A binder for this site on a thioesterase domain-containing protein from Rhodobacterales has to cover exposed hydrophobic side chains on a set of strands while also satisfying the backbone groups, hydroxyls and charges around them. The starting design is a 73-residue minibinder that meets this surface with two helices and the loop between them. None of these binders has been made or assayed, and all structures and outcomes are computed predictions.

Target sequence: MPDPIYADGPEDFLTLDEVLNISGLDYIRKMAAGEVPSPTVQKLMAYKITQVEEGRVELRGTPAHPQTNGYGGIHGGWYAMVLDTAMTCAVITGLKKGQTQTTLEFKVNLIRAIKPGTEVIAIGTLDHIGRSTGVARGEIRGAQDGRLYATGTTTCFVMTPGS

Starting binder: NPLLAFVRYFIQYAIQRLDDDDDDDDLILKAAKRMLSQLEAQGDDGDDPEYRSAISQLRYIIDFLERRRRRRH

The two are predicted to dock like this:
């Protein structure tokens, strides 16, 4: 998979009209393939999309010193950022043309500390796309050992056009 | 302004749903409050009439849905 490209500002992303004219799956696949920009926070936080299927998105990251808290552990915010991306992208892959979404809330359960320098895999899985709701779950596991580090859930507001 | 464009699209969707008293009111209310907060934080550097209109319409939607929720109980 090619490396991501990143926006210099909001105007580098697809416009709302352009986003509404493709499926959410196509949009996430283009992002993962470097055909449209990825949010720059993904570069800053050292994770990227590595697999894209309808209803399932895989991210990989190796958080290190720049992502540590004041005690040398990986900051809880890193877990949250990665899970939010994985789960939100999973919802987006379930959107049809003319649909878009925004996150209303998500929850993260921190289970095990990631040792800095450990490659982990975050998987977002779509549970439900309704008329106004997208629901997904996520987990972070060690890339080598499958050890569970965190779980999460999200609720997104989905806008479905009239006719 | 991408945020304003998204908010205006949301407003069109939400207004259509005000006539249809359904289970999505709480979701729409939550989304409207978040969008109002985001738009207010962005501010109106250009004195844009569409920005002021969007603020007013979000407040109307919020007020309408909160009143409808109270009548249900």
């Amino acid at each position: 998979m090619p490396d991501p490209i990143y926006a210099d500002g909001p105007e580098d992303f697809l416009t709302l009209d352009e986003v509404l004219n493709i499926s959410g799956l196509d949009y996430i696949r283009k992002m993962a393939a470097g055909e449209v920009p990825s949010p720059t926070v993904q570069k800053l936080m050292a994770y990227k999309i590595t697999q894209v299927e309808e209803g399932r998105v895989e991210l990989r990251g190796t958080p290190a010193h720049p992502q540590t808290n004041g005690y040398g552990g990986i900051h809880g915010g890193w877990y949250a950022m990665v899970l939010d991306t994985a789960m939100t992208c999973a919802v987006i892959t379930g959107l049809k043309k003319g649909q878009t979404q925004t996150t209303l809330e998500f929850k993260v359960n921190l289970i095990r500390a990631i040792k800095p320098g450990t490659e982990v895999i975050a998987i977002g899985t779509l549970d439900h796309i309704g008329r106004s709701t997208g629901v997904a779950r996520g987990e972070i596991r060690g890339a080598q050992d499958g050890r569970l580090y965190a779980t999460g859930t999200t609720t997104c507001f989905v806008m479905t056009p009239g006719s | 302004n991408p945020l304003l464009a998204f908010v205006r699209y949301f407003i069109q969707y939400a207004i259509q749903r005000l006539d249809d008293d359904d289970d999505d009111d709480d979701l729409i209310l939550k989304a409207a409050k978040r969008m109002l907060s985001q738009l207010e934080a962005q501010g109106d550097d250009g004195d844009d009439p569409e920005y002021r209109s969007a603020i007013s319409q979000l407040r109307y939607i919020i007020d309408f849905l909160e009143r409808r929720r109270r009548r249900r109980h």

At the outset, binder Phe6, Tyr9, Phe10 and Tyr13 on the first helix surround target Met159, while binder Leu27, Ile28 and Ala31 on the second lie against target Phe157. Every substitution below is in the binder and is made on the running best.

## Mutant 1

Tyr13→Lys + Arg17→Ala + Leu27→Ile is expected to reduce affinity. The mutant cannot be placed reliably on the target. Binder Tyr13 and Arg17 had hydrogen-bonded to target Ser132, and binder Tyr13 and Leu27 had covered target Phe157, so any of the three changes could be responsible.

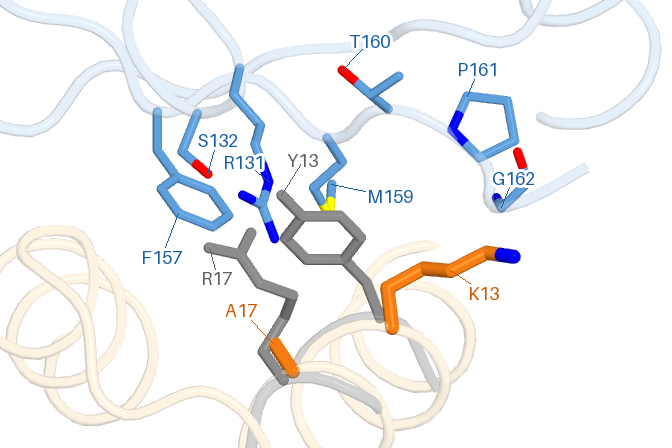
Tyr13→Lys and Arg17→Ala overlaid on the earlier pose near target Ser132, Phe157 and Met159, with old side chains gray, new ones orange and target residues blue. In every panel, a dashed line is a polar contact in that particular model; the description keeps to bonds found in a majority of the models.

## Mutant 2

With Phe10→Ala + Tyr13→Thr + Leu27→Tyr, the modelled interface deteriorates. Again no dependable pose emerges. Removing two rings probably uncovers target Phe157 and Met159, though the bulkier binder Tyr27 may also fit poorly. The starting design remains the running best.

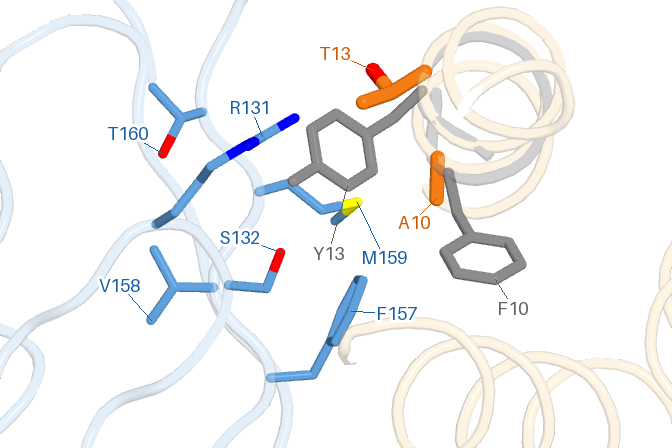
Tyr13→Thr and Phe10→Ala overlaid on the earlier pose beside target Phe157 and Met159.

## Mutant 3

Tyr13→Asp + Asp20→Glu is expected to enhance affinity, and both are carried forward. Binder Asp13 gives up the tyrosine's contacts with target Ser132 and Phe157, but hydrogen-bonds to the backbone of target Thr160 and lies against Met159 and Pro161. The longer binder Glu20 reaches target Arg131 to form a salt bridge.

Binder Arg17 also gains contact with target Phe157 and a hydrogen bond to the Val158 backbone, perhaps using space the tyrosine vacates. The credit cannot be divided between the two substitutions.

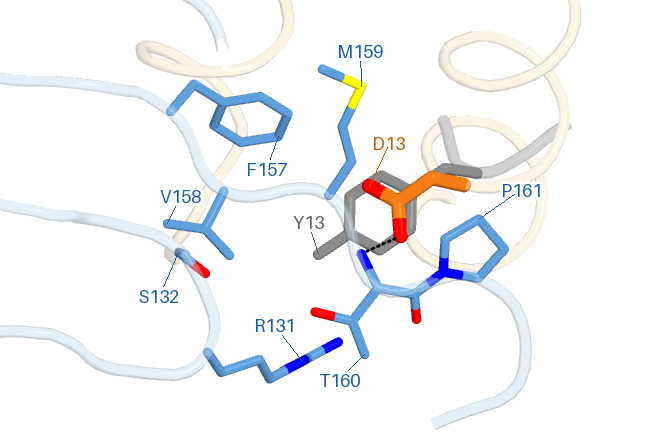
Tyr13→Asp beside target Met159, Thr160 and Pro161.

## Mutant 4

Arg17→Asp is expected to reduce affinity sharply, leaving no credible pose. Binder Arg17 sits near the like charge of target Arg131, so an acid might seem a natural fit. Yet the arginine also bonds to target Ser132 and the Val158 backbone and rests on Phe157. These contacts apparently outweigh any repulsion.

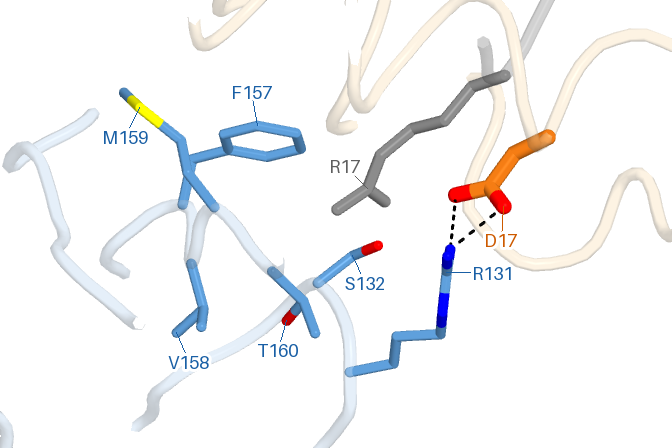
Arg17→Asp near target Arg131, Ser132, Phe157 and Val158.

## Mutant 5

Pro2→Leu + Phe6→Leu + Glu20→Ala leaves predicted affinity about the same and is not adopted. Binder Leu2 only grazes the target around Leu14 to Leu16. Binder Leu6 keeps target Met159 but loses Thr100 and Thr102, and the salt bridge to target Arg131 disappears. New packing by binder Ala5 and Tyr9 may compensate.

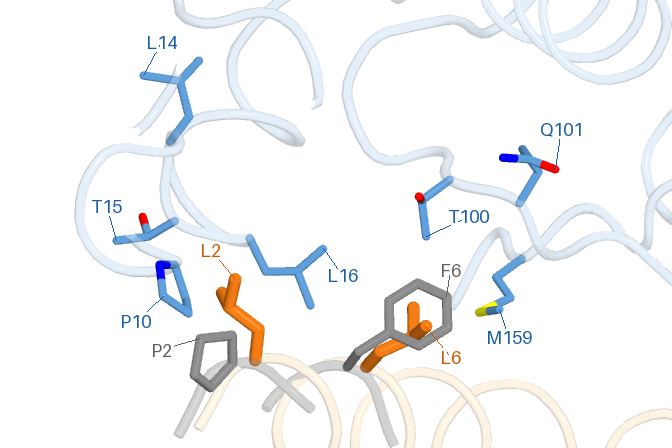
Phe6→Leu and Pro2→Leu with target Leu16, Thr100 and Met159.

## Mutant 6

The modelled interface is neither better nor worse with Phe6→Leu + Glu20→Asp, so the running best stands. Binder Leu6 again touches only target Met159, and the shorter acid loses target Arg131. Small gains elsewhere include a hydrogen bond from binder Arg34 to target Thr102. Both this mutant and the last suggest that the Glu20 salt bridge is dispensable.

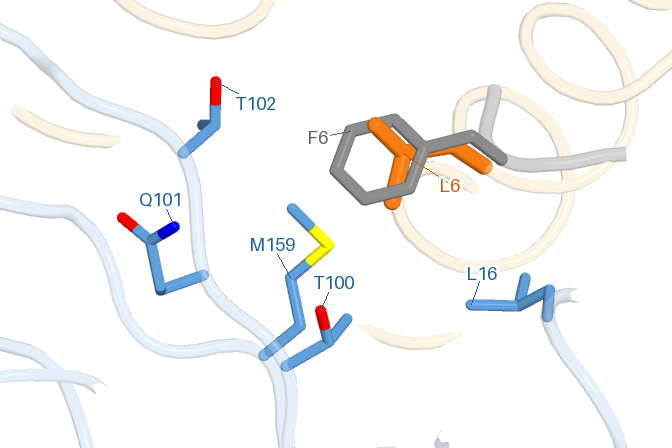
Phe6→Leu near target Thr100, Thr102 and Met159.

## Mutant 7

Lys30→Met + Arg34→Lys + Met35→Phe makes little difference to expected affinity and is set aside. Binder Met30 still lies on target Leu104 but cannot pair with Glu105. Binder Lys34 keeps the bond to the target Thr103 backbone and exchanges Leu104 contacts for a hydrogen bond to Thr102. Binder Phe35 rests on target Thr102, as methionine did. Gains and losses may cancel.

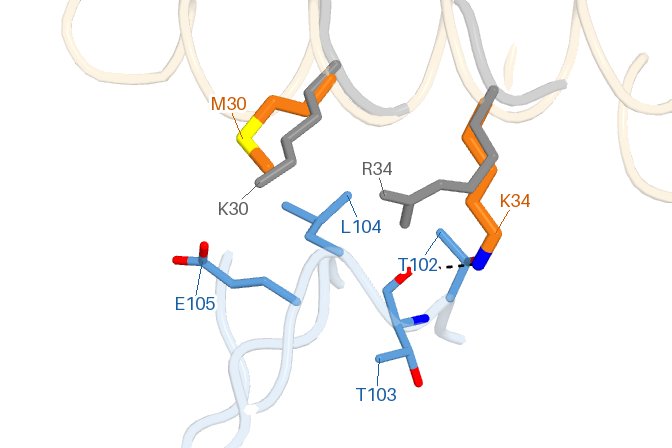
Arg34→Lys and Lys30→Met along target Thr102 to Glu105.

## Mutant 8

The modelled interface deteriorates severely with Gln16→Met + Asp24→Glu. No reliable binding position is found. Methionine lacks the polar group with which binder Gln16 could bond to the target Gly162 backbone, and lengthening binder Asp24 may misplace the carboxylate that engages target Ser132. Either could account for the result.

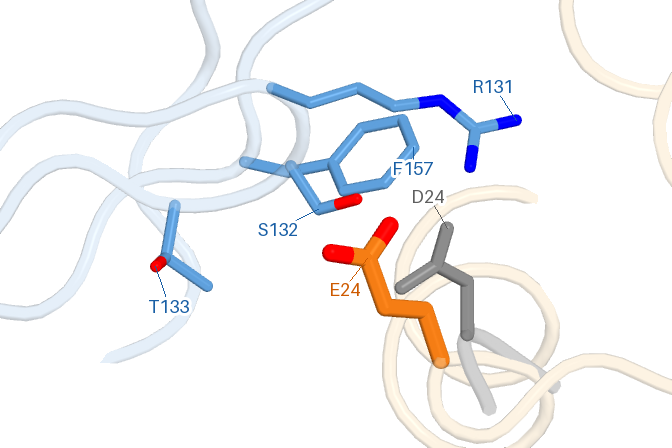
Asp24→Glu overlaid on the earlier pose near target Arg131 and Ser132.

## Mutant 9

Ile28→Val is expected to enhance affinity and joins the running best. Binder Val28 still touches target Phe157, and binder Ala31 regains the contact with that ring that it lost in mutant 3. The smaller side chain plausibly lets the second helix settle closer.

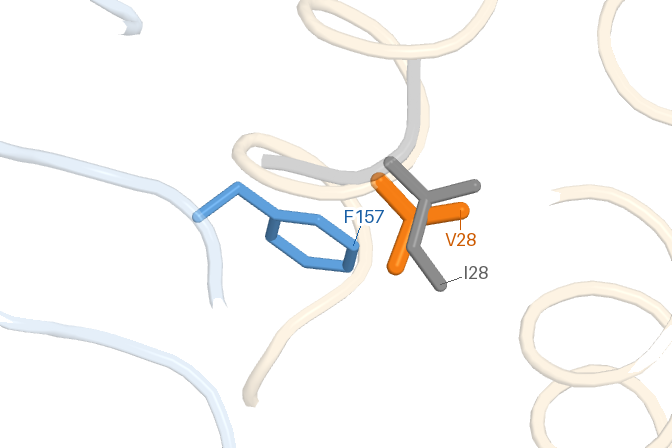
Ile28→Val against target Phe157.

## Mutant 10

Predicted affinity falls with Gln16→Glu + Met35→Phe. Binder Glu16 keeps the contacts with target Pro161 and the Gly162 backbone, and binder Phe35 stays on target Thr102. Binder Phe6 even gains target Leu16, so the contacts do not explain the decline.

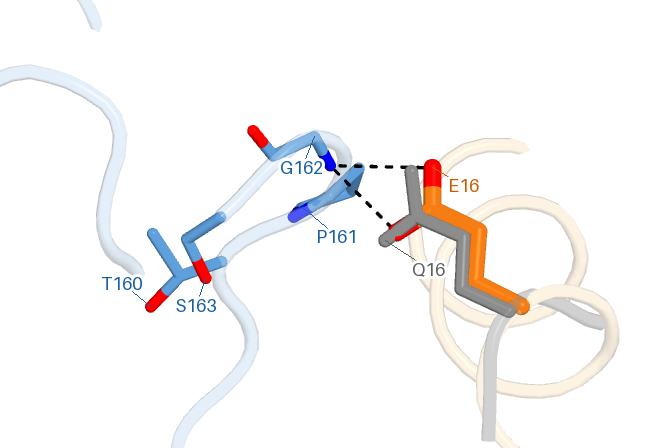
Gln16→Glu beside target Pro161 and Gly162.

## Mutant 11

Phe6→His + Tyr9→Pro is expected to reduce affinity. Binder His6 finds no stable partner here. Binder Pro9 retains target Leu16 and Pro161 but loses the tyrosine's contacts with Leu20, Thr100 and the Gly98 backbone. Proline also lacks the amide hydrogen that a helix needs, so it may distort this segment.

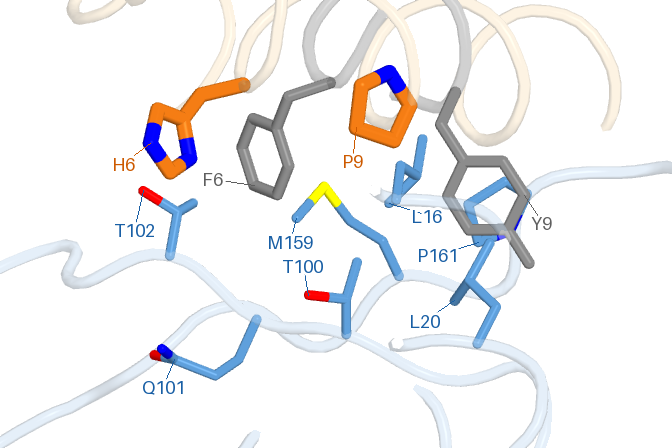
Tyr9→Pro and Phe6→His with target Leu16, Leu20, Thr100 and Pro161.

## Mutant 12

With Arg17→Glu, the modelled interface deteriorates drastically and no trustworthy pose remains. Glutamate is longer than aspartate yet fares similarly. Neither acid can donate hydrogen bonds as arginine does, which probably matters at target Ser132 and Val158, and either may repel the binder's nearby acids.

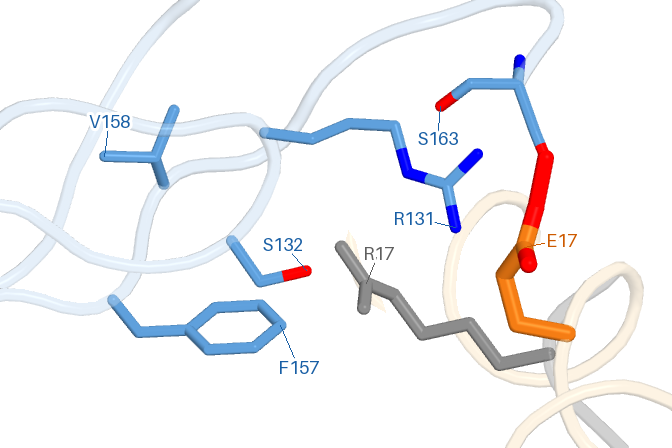
Arg17→Glu near target Arg131, Ser132 and Val158.

## Mutant 13

The modelled interface improves with Phe6→His + Arg34→Lys, which becomes the running best. Binder His6 trades packing on target Thr100, Thr102 and Met159 for a hydrogen bond to the Gln101 backbone. Binder Lys34 bonds to target Thr102 and the Thr103 backbone instead of the Leu104 backbone.

Both thus supply polar partners to the same strand, though neither is tested alone. The contrast with mutant 11 suggests that His6 may need an intact helix around binder Tyr9.

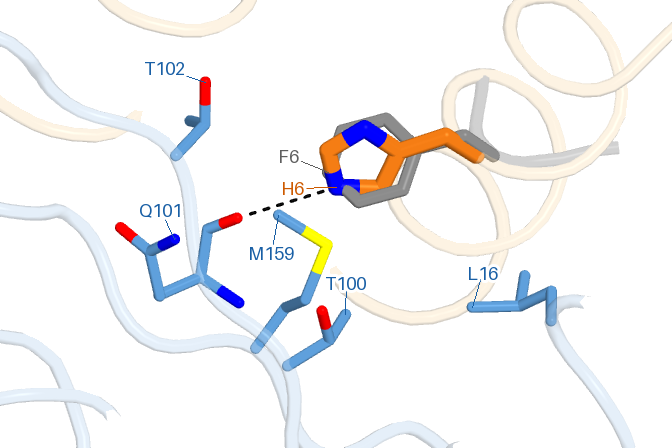
Phe6→His beside target Thr100, Gln101 and Thr102.

## Mutant 14

Gln12→Lys + Gln16→Glu + Lys30→Arg is expected to enhance affinity, and all three are kept. The partners are unchanged: binder Lys12 and Glu16 flank target Pro161, Glu16 bonds to the target Gly162 backbone, and binder Arg30 engages target Leu104 and Glu105.

The contacts therefore offer no explanation. Lys12 and Glu16, a helical turn apart, might stabilize the binder by pairing, an option that Glu16 lacks in mutant 10.

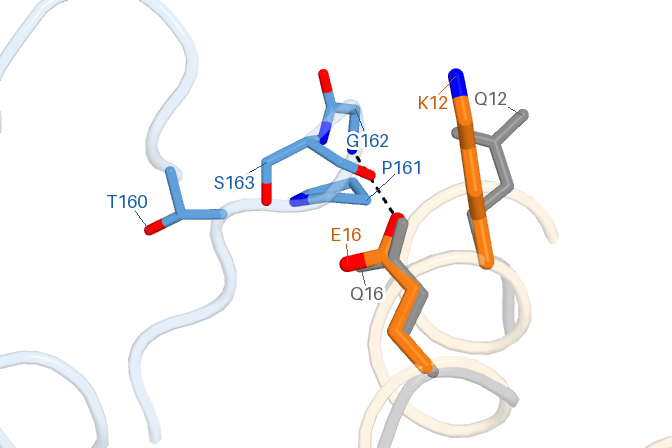
Gln16→Glu and Gln12→Lys near target Pro161 and Gly162.

## Mutant 15

A large drop in affinity is predicted for Arg17→Asn + Asp24→His. Binder Asn17 hydrogen-bonds to target Arg131 but loses Ser132, Phe157 and Val158. Binder His24 touches target Ser132 without bonding to it, and the binder's Glu20 salt bridge breaks. Losing both bonds to that serine is a likely contributor.

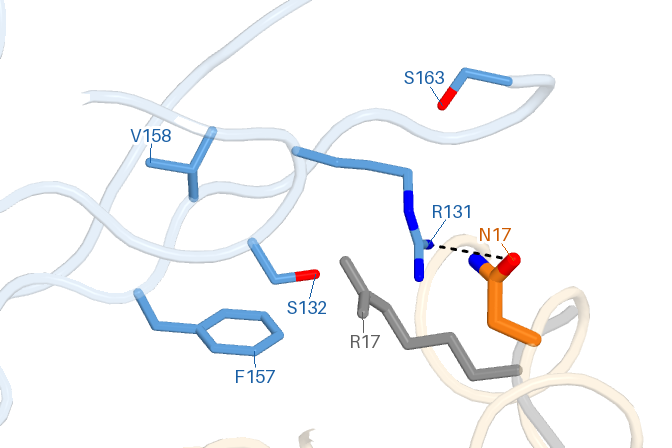
Arg17→Asn near target Arg131, Ser132 and Phe157.

## Mutant 16

Arg17→Lys + Asp48→Leu is expected to reduce affinity. Binder Lys17 preserves the contacts with target Ser132, Phe157 and Val158 and adds a bond to the Arg131 backbone, but binder Leu27 loses target Thr133. Lysine may be an imperfect stand-in for arginine's flat guanidinium. Binder position 48 has no lasting target contact, though leucine there could affect the fold.

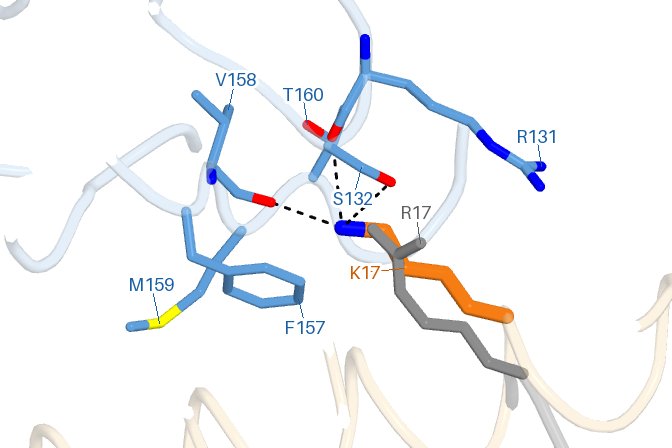
Arg17→Lys among target Arg131, Ser132, Phe157 and Val158.

## Mutant 17

The modelled interface deteriorates greatly with His6→Met + Lys12→Leu + Asp24→Gly. Binder Met6 lies against target Thr100 and Met159 but gives up the Gln101 backbone bond, while binder Leu12 stays on target Pro161. Binder Gly24 loses target Ser132, and binder Leu27 again loses target Thr133. Every mutant altering Asp24 fares much worse, which implicates it without isolating it.

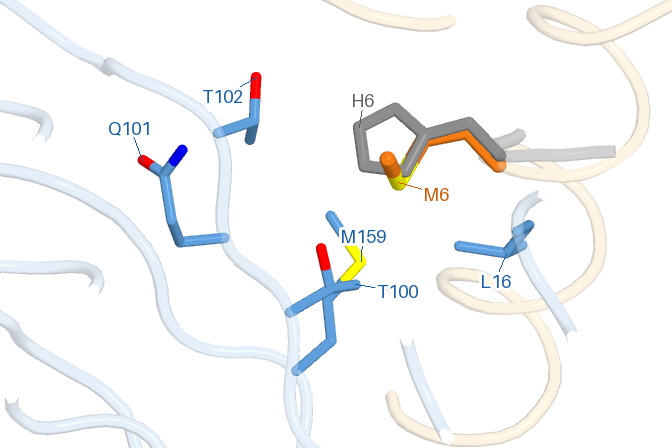
His6→Met near target Thr100, Gln101 and Met159.

## What the predictions favor

The best design overall is mutant 14, with a confidently modelled interface and far better expected affinity than the start. It carries Phe6→His + Gln12→Lys + Tyr13→Asp + Gln16→Glu + Asp20→Glu + Ile28→Val + Lys30→Arg + Arg34→Lys.

Final binder: NPLLAHVRYFIKDAIERLDEDDDDDDLVLRAAKKMLSQLEAQGDDGDDPEYRSAISQLRYIIDFLERRRRRRH

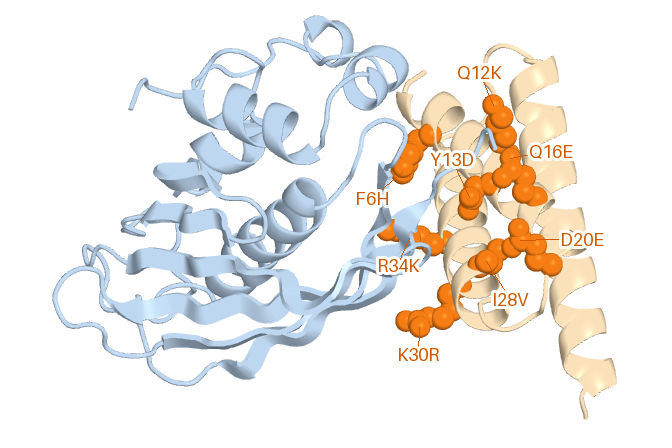
The final complex, with the target pale blue, the binder pale orange and side chains that differ from the start shown as orange spheres.

The predictions favor a compact hydrophobic core ringed by hydrogen bonds. Target Phe157 and Met159 are covered by binder Phe10, with Leu27, Val28 and Ala31 adding to the Phe157 patch, and valine is preferred to isoleucine at 28. Binder Tyr9 spans target Leu16, Leu20, Thr100 and Pro161.

At the rim, the clearest preference is for binder Arg17, whose long, hydrogen-donating side chain links target Ser132, Phe157 and Val158. Binder Asp24 appears to be an important second partner for the serine. Binder Asp13 and Glu16 meet the backbone of the target's C-terminal loop, while binder His6, Lys34 and Arg30 line the target strand from Gln101 to Glu105. These rim choices are supported only in combination, and the binder's Glu20 salt bridge seems optional.

The models argue against an acid at binder position 17, despite the nearby target Arg131. With less certainty, they also discourage replacing Asp24, stripping the ring from Phe10, or putting proline in place of Tyr9.